Substitutions in a nanobody against a Streptomyces metalloprotease

The target, a Streptomyces metalloprotease or possibly one domain of it: MPARESTAAAVDYVLSIEYDIANLSPSGGSLTITAGGPCVEDGQRDFTVNDVRDAWPSWNDRISSFQGFNTCDVNHYEHQVRNGGDTTGPKRSMTTMGDMSNKTTGLTFG

The starting nanobody: EVQLVESGGGVVQPGGSLRLSCVASRITSSSDAMAWYRQTPGNQRDWLATIYGSGRTLYADSVKGRFTVSRDNAKNTVYLQMNSLRPEDTALYYCRDGISGYWGQGTLVTVSS

Co-folded model of the target and the binder:
Amino acid sequence: MPARESTAAAVDYVLSIEYDIANLSPSGGSLTITAGGPCVEDGQRDFTVNDVRDAWPSWNDRISSFQGFNTCDVNHYEHQVRNGGDTTGPKRSMTTMGDMSNKTTGLTFG
Amino acid sequence: EVQLVESGGGVVQPGGSLRLSCVASRITSSSDAMAWYRQTPGNQRDWLATIYGSGRTLYADSVKGRFTVSRDNAKNTVYLQMNSLRPEDTALYYCRDGISGYWGQGTLVTVSS
């Protein structure tokens, strides 16, 4: 069952759940990212978080594992998306993020 | 720091039409999805429609066939064409950058019989 945040009464699609601790462990906290639609499987970016600090400042440089939902592959960026840098590449999930662990500032979904 | 400005709201009689606009600044990619919502006092926002960068659209059942979402990427603008308006469409209408919780100020639509 996807996480049901009581955020909005309208249809909100979970794009990912991001975890502070590896192996999708909720014990260090989690961040659920939602949108007004699923990812479409056309190889294109559908959604962008240029900088997690804009909406979730405590999550900068903290993500160590994640799970995508609603057909989203999630790419995690060391810097703001517009600035580039190292990335995980698009992945449906990662139980460990290697050199990107605790380094994410930007995300894209597609 | 995405800024969204809705416009085009007003007072219209039942059966009438309006076109709302949402201008977004600081979008990082024209492929990002944009969505429309509406809200009546005391209620949560209801999702209405989403348009993706590809042009694919999704609609809530309550507005299918009456509302059309479109986009003009050259102007960073998304439109909501609302036809066959009914009194229950009276609401504050918001656009949303498809993620991250940024909302515009809203534009009021009143359908008065």
């Amino acid at each position: 069952m996807p996480a049901r945040e009581s955020t909005a009464a309208a249809v909100d699609y979970v794009l990912s759940i991001e975890y502070d601790i590896a192996n999708l462990s909720p014990s260090g906290g989690s961040l659920t990212i939602t949108a007004g639609g699923p990812c479409v499987e056309d190889g294109q970016r559908d959604f962008t978080v240029n900088d997690v600090r804009d909406a979730w400042p405590s999550w900068n440089d903290r993500i160590s594992s994640f799970q995508g939902f609603n057909t989203c592959d999630v790419n995690h960026y060391e810097h703001q998306v517009r600035n580039g840098g190292d990335t995980t590449g698009p992945k449906r999930s990662m139980t460990t993020m290697g050199d990107m662990s605790n380094k994410t500032t930007g995300l894209t979904f597609g | 720091e995405v800024q969204l400005v809705e416009s085009g709201g007003g007072v219209v009689q039942p059966g009438g039409s309006l076109r709302l606009s949402c201008v977004a600044s600081r979008i990082t990619s024209s492929s990002d999805a944009m969505a429309w919502y509406r809200q009546t006092p005391g209620n949560q926002r209801d999702w209405l429609a989403t348009i993706y960068g590809s042009g694919r659209t999704l609609y809530a059942d309550s507005v299918k066939g009456r509302f059309t979402v479109s986009r003009d990427n050259a102007k960073n603008t998304v439109y909501l064409q609302m036809n066959s308006l009914r009194p229950e469409d009276t609401a504050l209408y918001y656009c949303r950058d498809g993620i991250s919780g940024y909302w515009g100020q809203g534009t009021l639509v009143t359908v008065s019989s």

The site centres on target strands carrying I33 to A35 and F47 to V49, with nearby loops holding D12, G36 and D46. At the start, the nanobody's CDR1 lies along target R45 to T48, CDR2 covers target G36, P38 and V40, and CDR3 sets I99 among hydrophobic side chains while R96 pairs with target D12. Numbering is sequential along each chain, not by an antibody scheme, and residues are the nanobody's unless marked as the target's. Every structure and effect on binding here is a computed estimate, plausible perhaps, but never measured.

1. Would the S100L mutant hurt the binder's grip on the target? Result: No, it is predicted to improve it. In CDR3, S100 only grazes target A55, whereas leucine packs against target W56, and that hydrophobic contact probably accounts for the gain. R96 also settles against target A35, while framework Y37 leaves target A10. This mutant becomes the working design.

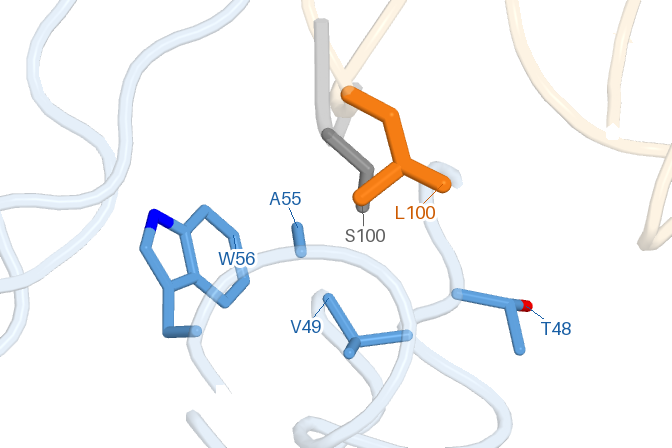
S100L beside target T48, V49, A55 and W56, with the old side chain gray, the new one orange and target residues blue. In every panel, a dashed line is a polar contact in that particular model; a bond that most other predictions lack is treated as absent in the text.

2. Is there any binding benefit from Y52T, G98A and L100I together? Result: No predicted benefit, and no harm. In CDR2, threonine keeps the contact with target D46 but gives up tyrosine's hold on target P38, V40 and F47. A98 adds target F47, and I100 adds target A55. The pose shifts, bringing framework W47 against target Y13, G36 and G37 and breaking D32's hydrogen bonds to target T48. Gains and losses seem to cancel, and none of these substitutions is kept.

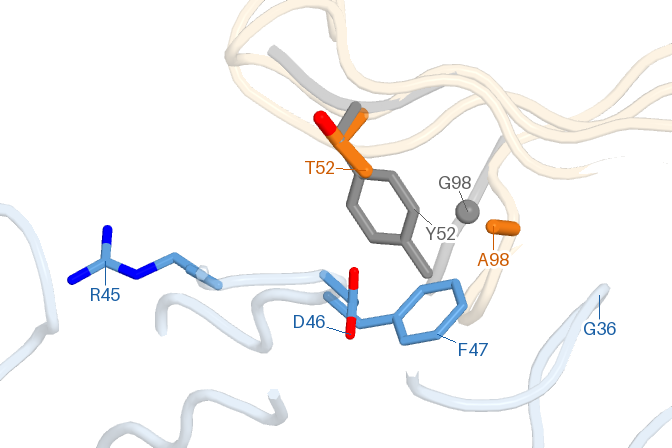
Y52T and G98A near target G36, D46 and F47, with the old binder laid onto the new pose.

3. Where does the S31G mutant land relative to the working design? Result: On par, by prediction. This CDR1 serine only brushes target R45 and D46, and glycine still brushes the former, so little appears to rest on the side chain. Y52 loses its packing against target P38. The working design stays as it is.

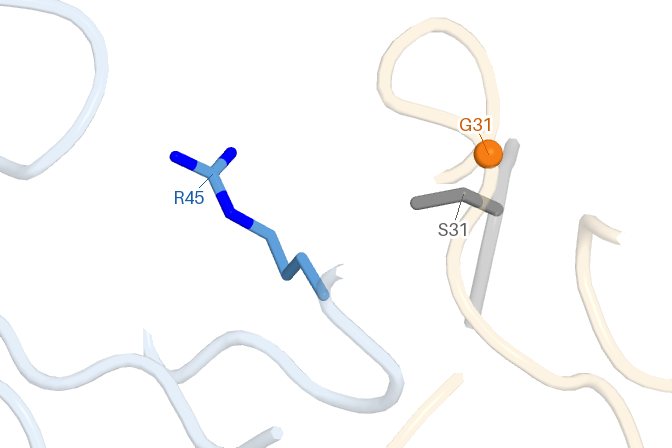
S31G beside target R45.

4. Would combining D32R, I99W and Y102F weaken the grip? Result: No, it is expected to strengthen it. D32 hydrogen-bonds to target T48, whereas arginine lies against target D46, where its positive charge may help. I99 sits among target L15, I33, F47, V49 and F109, whereas the bulkier tryptophan rests on target N50. F102 meets target D54, where Y102 has no steady contact. The pose shifts, and Y37 and W47 gain contacts with target G36. The substitutions cannot be credited separately here, and all three carry forward.

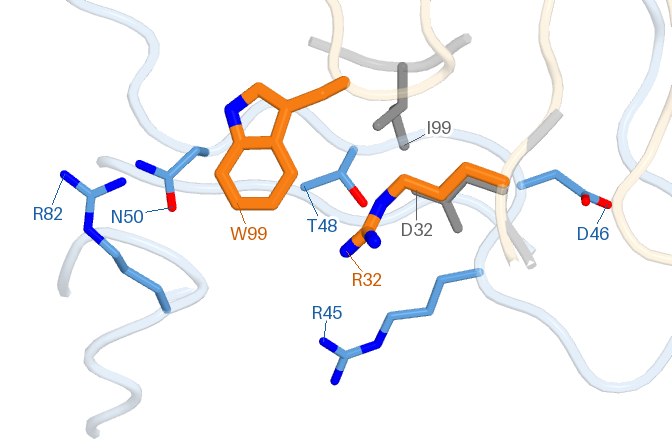
I99W and D32R near target D46, T48 and N50, with the old binder laid onto the new pose.

5. Does A33E bring any binding benefit? Result: None. It is a severe predicted liability. A33 in CDR1 makes a backbone-to-backbone hydrogen bond with target D46 and nestles against target D46 and F47. With glutamate, the nanobody cannot be placed reliably. A longer, negative side chain probably both crowds this spot and repels the aspartate, so alanine stays.

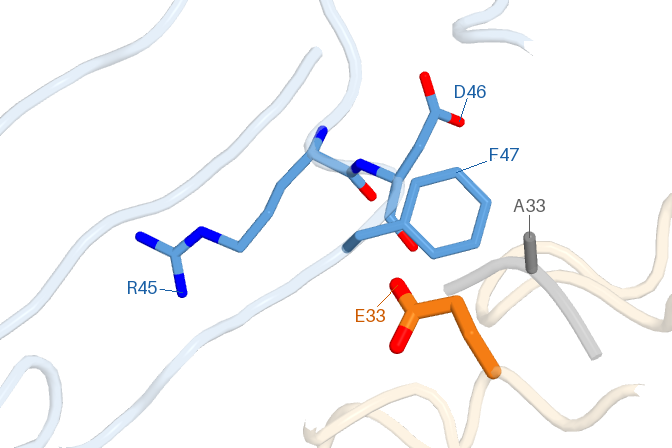
A33E beside target R45, D46 and F47.

6. Where does G98D stand against the working design? Result: Far below it in predicted binding. In the current pose, the backbone of G98 hydrogen-bonds to that of target T48, and with aspartate no dependable complex emerges. Alanine passes in mutant 2, in different company and another pose, so the likely trouble is charge or bulk where the chains now meet closely. Glycine stays.

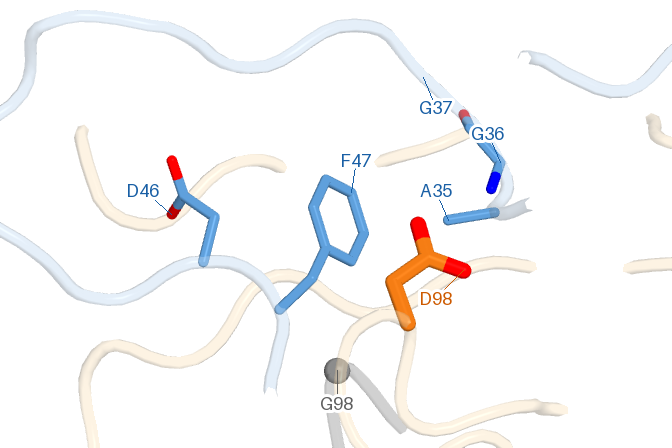
G98D near target A35, G36, D46 and F47, with the mutant laid onto the earlier design's pose.

7. Would the reversal R32D hurt the grip? Result: No, predicted binding holds steady. Arginine's packing against target D46 gives way to glancing contacts along target R45 to T48, while S54 leaves target D42 and L58 leaves target Y13. Since opposite charges fare alike, the gain in mutant 4 probably owes more to I99W, Y102F or both. The working design retains R32.

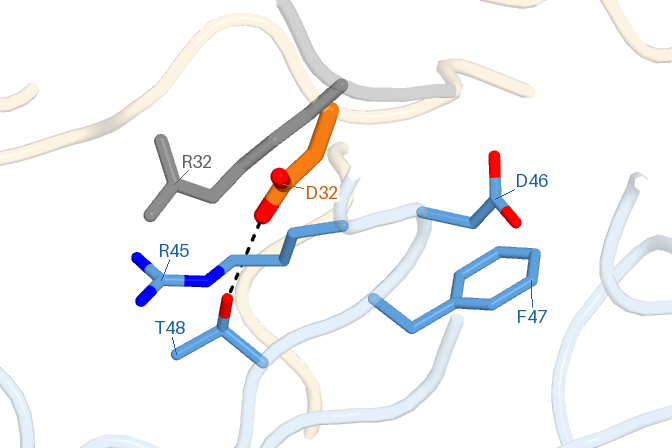
R32D beside target R45, D46, F47 and T48.

8. Is there any binding benefit from L58I? Result: Yes, a predicted benefit. This CDR2 leucine packs against target Y13, while isoleucine, branching closer to the backbone, only skims target G36, G37 and P38. These contacts do not explain the improvement. I58 joins the working design.

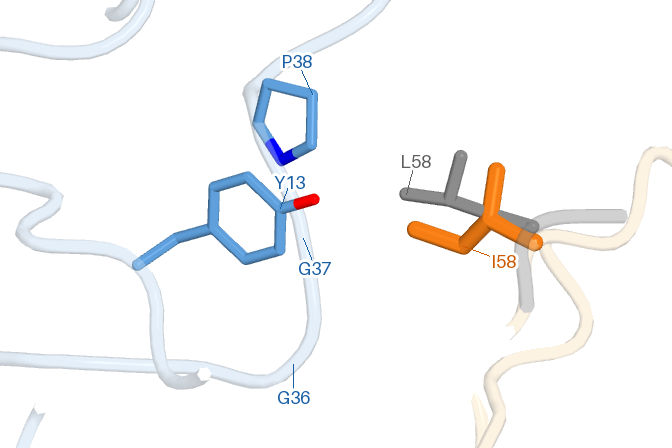
L58I beside target Y13, G36, G37 and P38.

9. Where does a mutant with R32E, R96N and G98K land? Result: Far below the working design, by prediction. Beforehand, R32 makes only light contact, R96 forms a salt bridge with target D12 and a hydrogen bond to the target T34 backbone, and G98 pairs with target T48. Afterwards, the binding arrangement is uncertain. Losing the salt bridge or forcing lysine into position 98 could each be responsible, but the effects cannot be separated. All three are dropped.

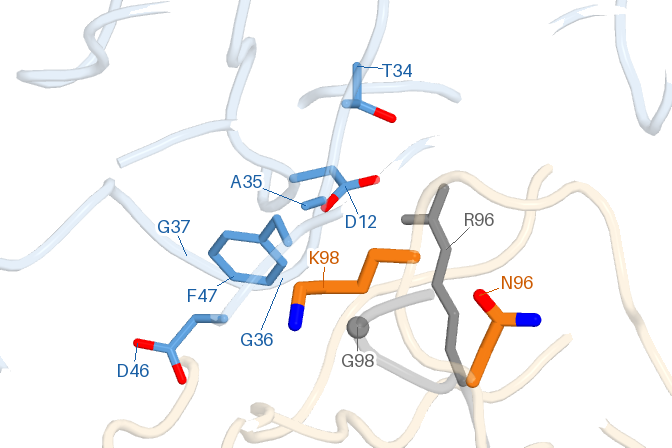
G98K and R96N near target D12, T34, G36 and F47, with the mutant laid onto the earlier design's pose.

10. Would G53S loosen the binder's hold? Result: Yes, it is predicted to weaken binding. The backbone of G53 in CDR2 hydrogen-bonds to target D46, whereas serine loses that bond and merely grazes target D42 and Q44. A33 also loses a hydrogen bond and packing with target D46, and Y52 leaves target F47. Even a small side chain seems to disturb this cluster, so glycine remains.

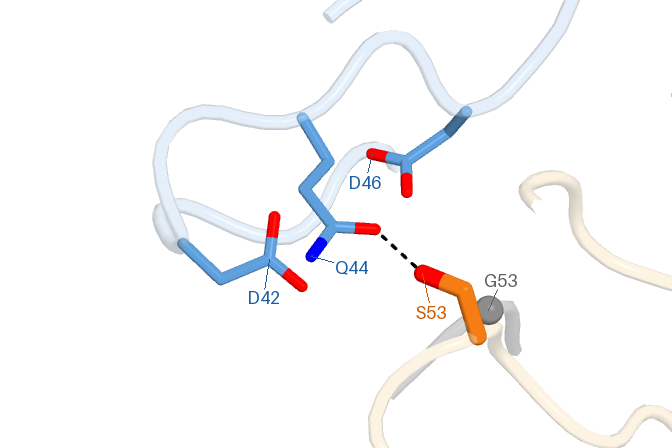
G53S beside target D42, Q44 and D46.

11. Does binding gain anything from G101Y? Result: Nothing. It is a large computed liability. G101 in CDR3 scarcely reaches target D54 and A55, while tyrosine packs against target V49, A55 and W56. Yet A33 and Y52 suffer the same losses as in mutant 10. The ring may win its local contacts by levering the nanobody away from more valuable ones, and it is not kept.

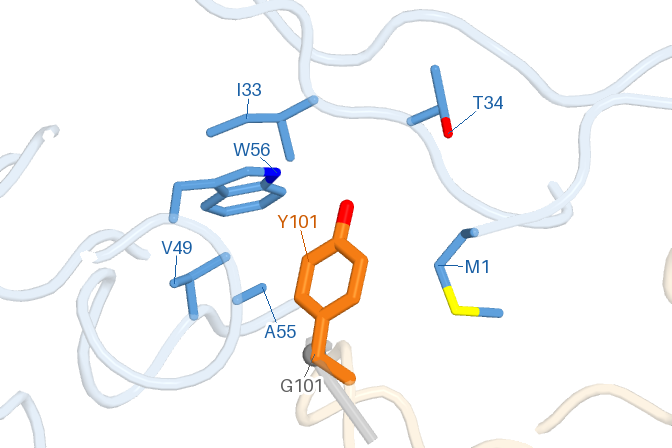
G101Y beside target residues including V49, A55 and W56.

12. Where does Y52G sit relative to the working design? Result: Far below it in expected binding. Y52 hydrogen-bonds to the target P38 backbone and lies against target V40, D46 and F47. Glycine has no side chain to do either job, and the mutant finds no convincing placement. Tyrosine stays.

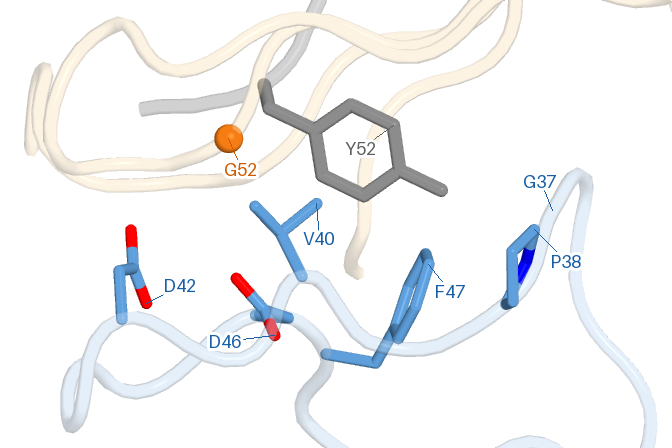
Y52G beside target P38, V40, D46 and F47.

13. Would A33S hurt the grip? Result: Yes, modelled binding weakens. Serine still touches target F47 and hydrogen-bonds to the target D46 backbone, but the backbone bonds and packing that alanine makes with that aspartate disappear, as does G53's bond to it. R56 gains contact with target V40, apparently too little in return. Together with A33E, this suggests a snug space suited to a methyl group, and alanine is retained.

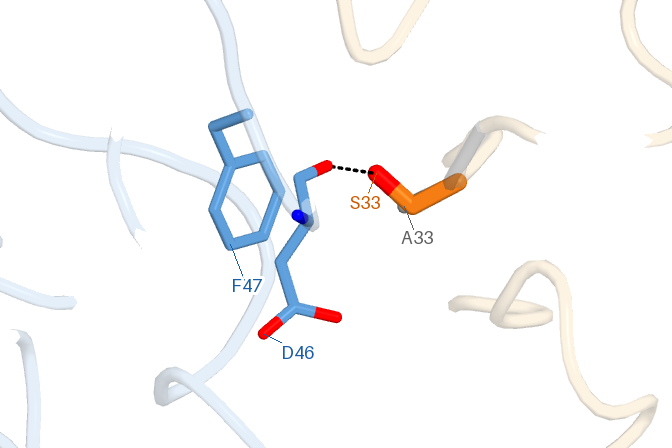
A33S beside target D46 and F47.

14. Is there any benefit from S30I, A33S and I58A together? Result: None. Predicted binding falls steeply. Position 30 in CDR1 has no steady contact either way, S33 again alters the bonding to target D46, and A58 loses isoleucine's light touch on target G36 to P38. Y52 and G53 lose contacts with target D46, although S54 gains a hydrogen bond to target D42. The fall exceeds that of A33S alone, so one or both companions probably add harm. None carries forward.

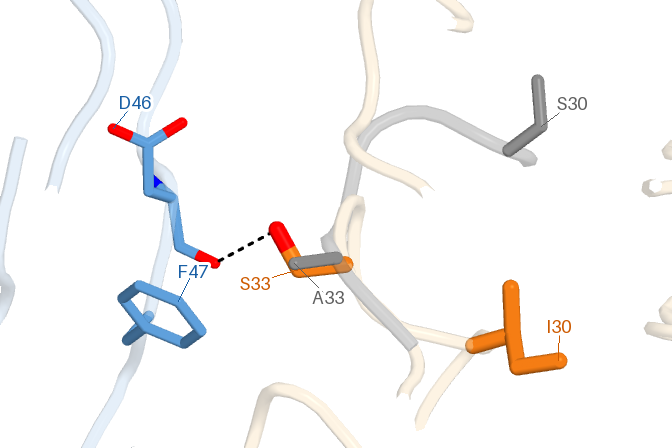
A33S and S30I with target D46 and F47.

15. Where does S31G land relative to the present working design? Result: Above it, by prediction. Serine and glycine both just brush target Q44 to D46, but S54 in CDR2 gains a hydrogen bond to target D42. Glycine's flexibility may let the loops settle in this pose, an advantage not seen in the earlier setting of mutant 3. G31 is adopted.

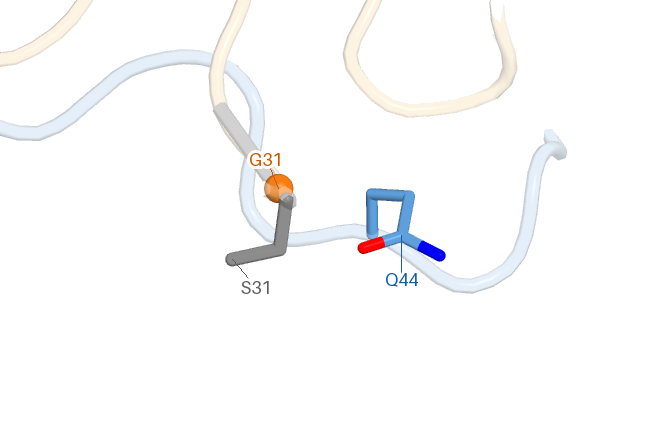
S31G beside target Q44.

16. Would Y52F hurt the binder's grip? Result: Yes, it is predicted to weaken it greatly. Phenylalanine keeps the ring but lacks the hydroxyl that bonds to the target P38 backbone, and no trustworthy complex results. That hydrogen bond seems crucial in this pose, although mutant 2 manages without it amid other substitutions and a different arrangement. Y52 stays.

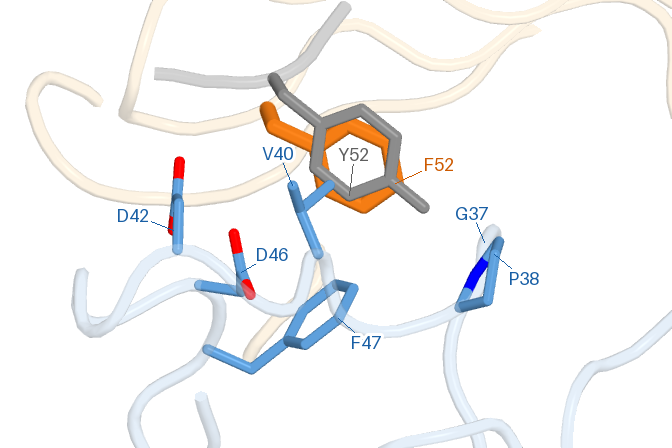
Y52F beside target P38, V40, D46 and F47.

The best design overall is mutant 15, carrying S31G, D32R, L58I, I99W, S100L and Y102F. It is predicted to bind far better than the start, and its interface is modelled with confidence.

Its sequence: EVQLVESGGGVVQPGGSLRLSCVASRITSSGRAMAWYRQTPGNQRDWLATIYGSGRTIYADSVKGRFTVSRDNAKNTVYLQMNSLRPEDTALYYCRDGWLGFWGQGTLVTVSS

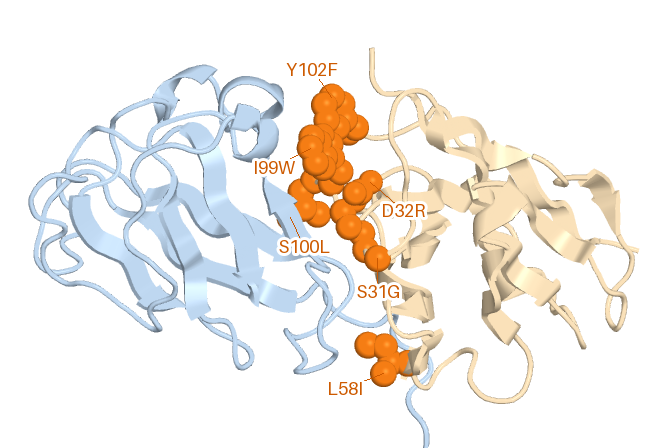
The whole final complex, with the target pale blue, the binder pale orange and side chains that differ from the start as orange spheres.

So what does this target want from a binder? The predictions favor small residues where the nanobody's backbone meets it: A33 and G53 at target D46, and G98 at target T48. They favor tyrosine at 52, with its ring against target V40, D46 and F47 and its hydroxyl reaching target P38. R96 and Y37 engage target D12, and Y37, W47 and T50 bond to the target G36 backbone, though none of these is tested alone.

In CDR3, the predictions favor leucine at 100, which ends up against target A35 and F47 to V49, and the jointly introduced aromatics W99 and F102, near target N50 and D54 respectively. I58 and G31 help with little direct contact, and position 32 accepts arginine or aspartate. In the final pose, the things to avoid are larger or polar side chains at 33, charge at 98, serine at 53, a bulky ring at 101 and loss of the hydroxyl at 52. Wherever a mutant loosens the backbone hydrogen bonds to target D46, new contacts elsewhere fail to restore predicted binding.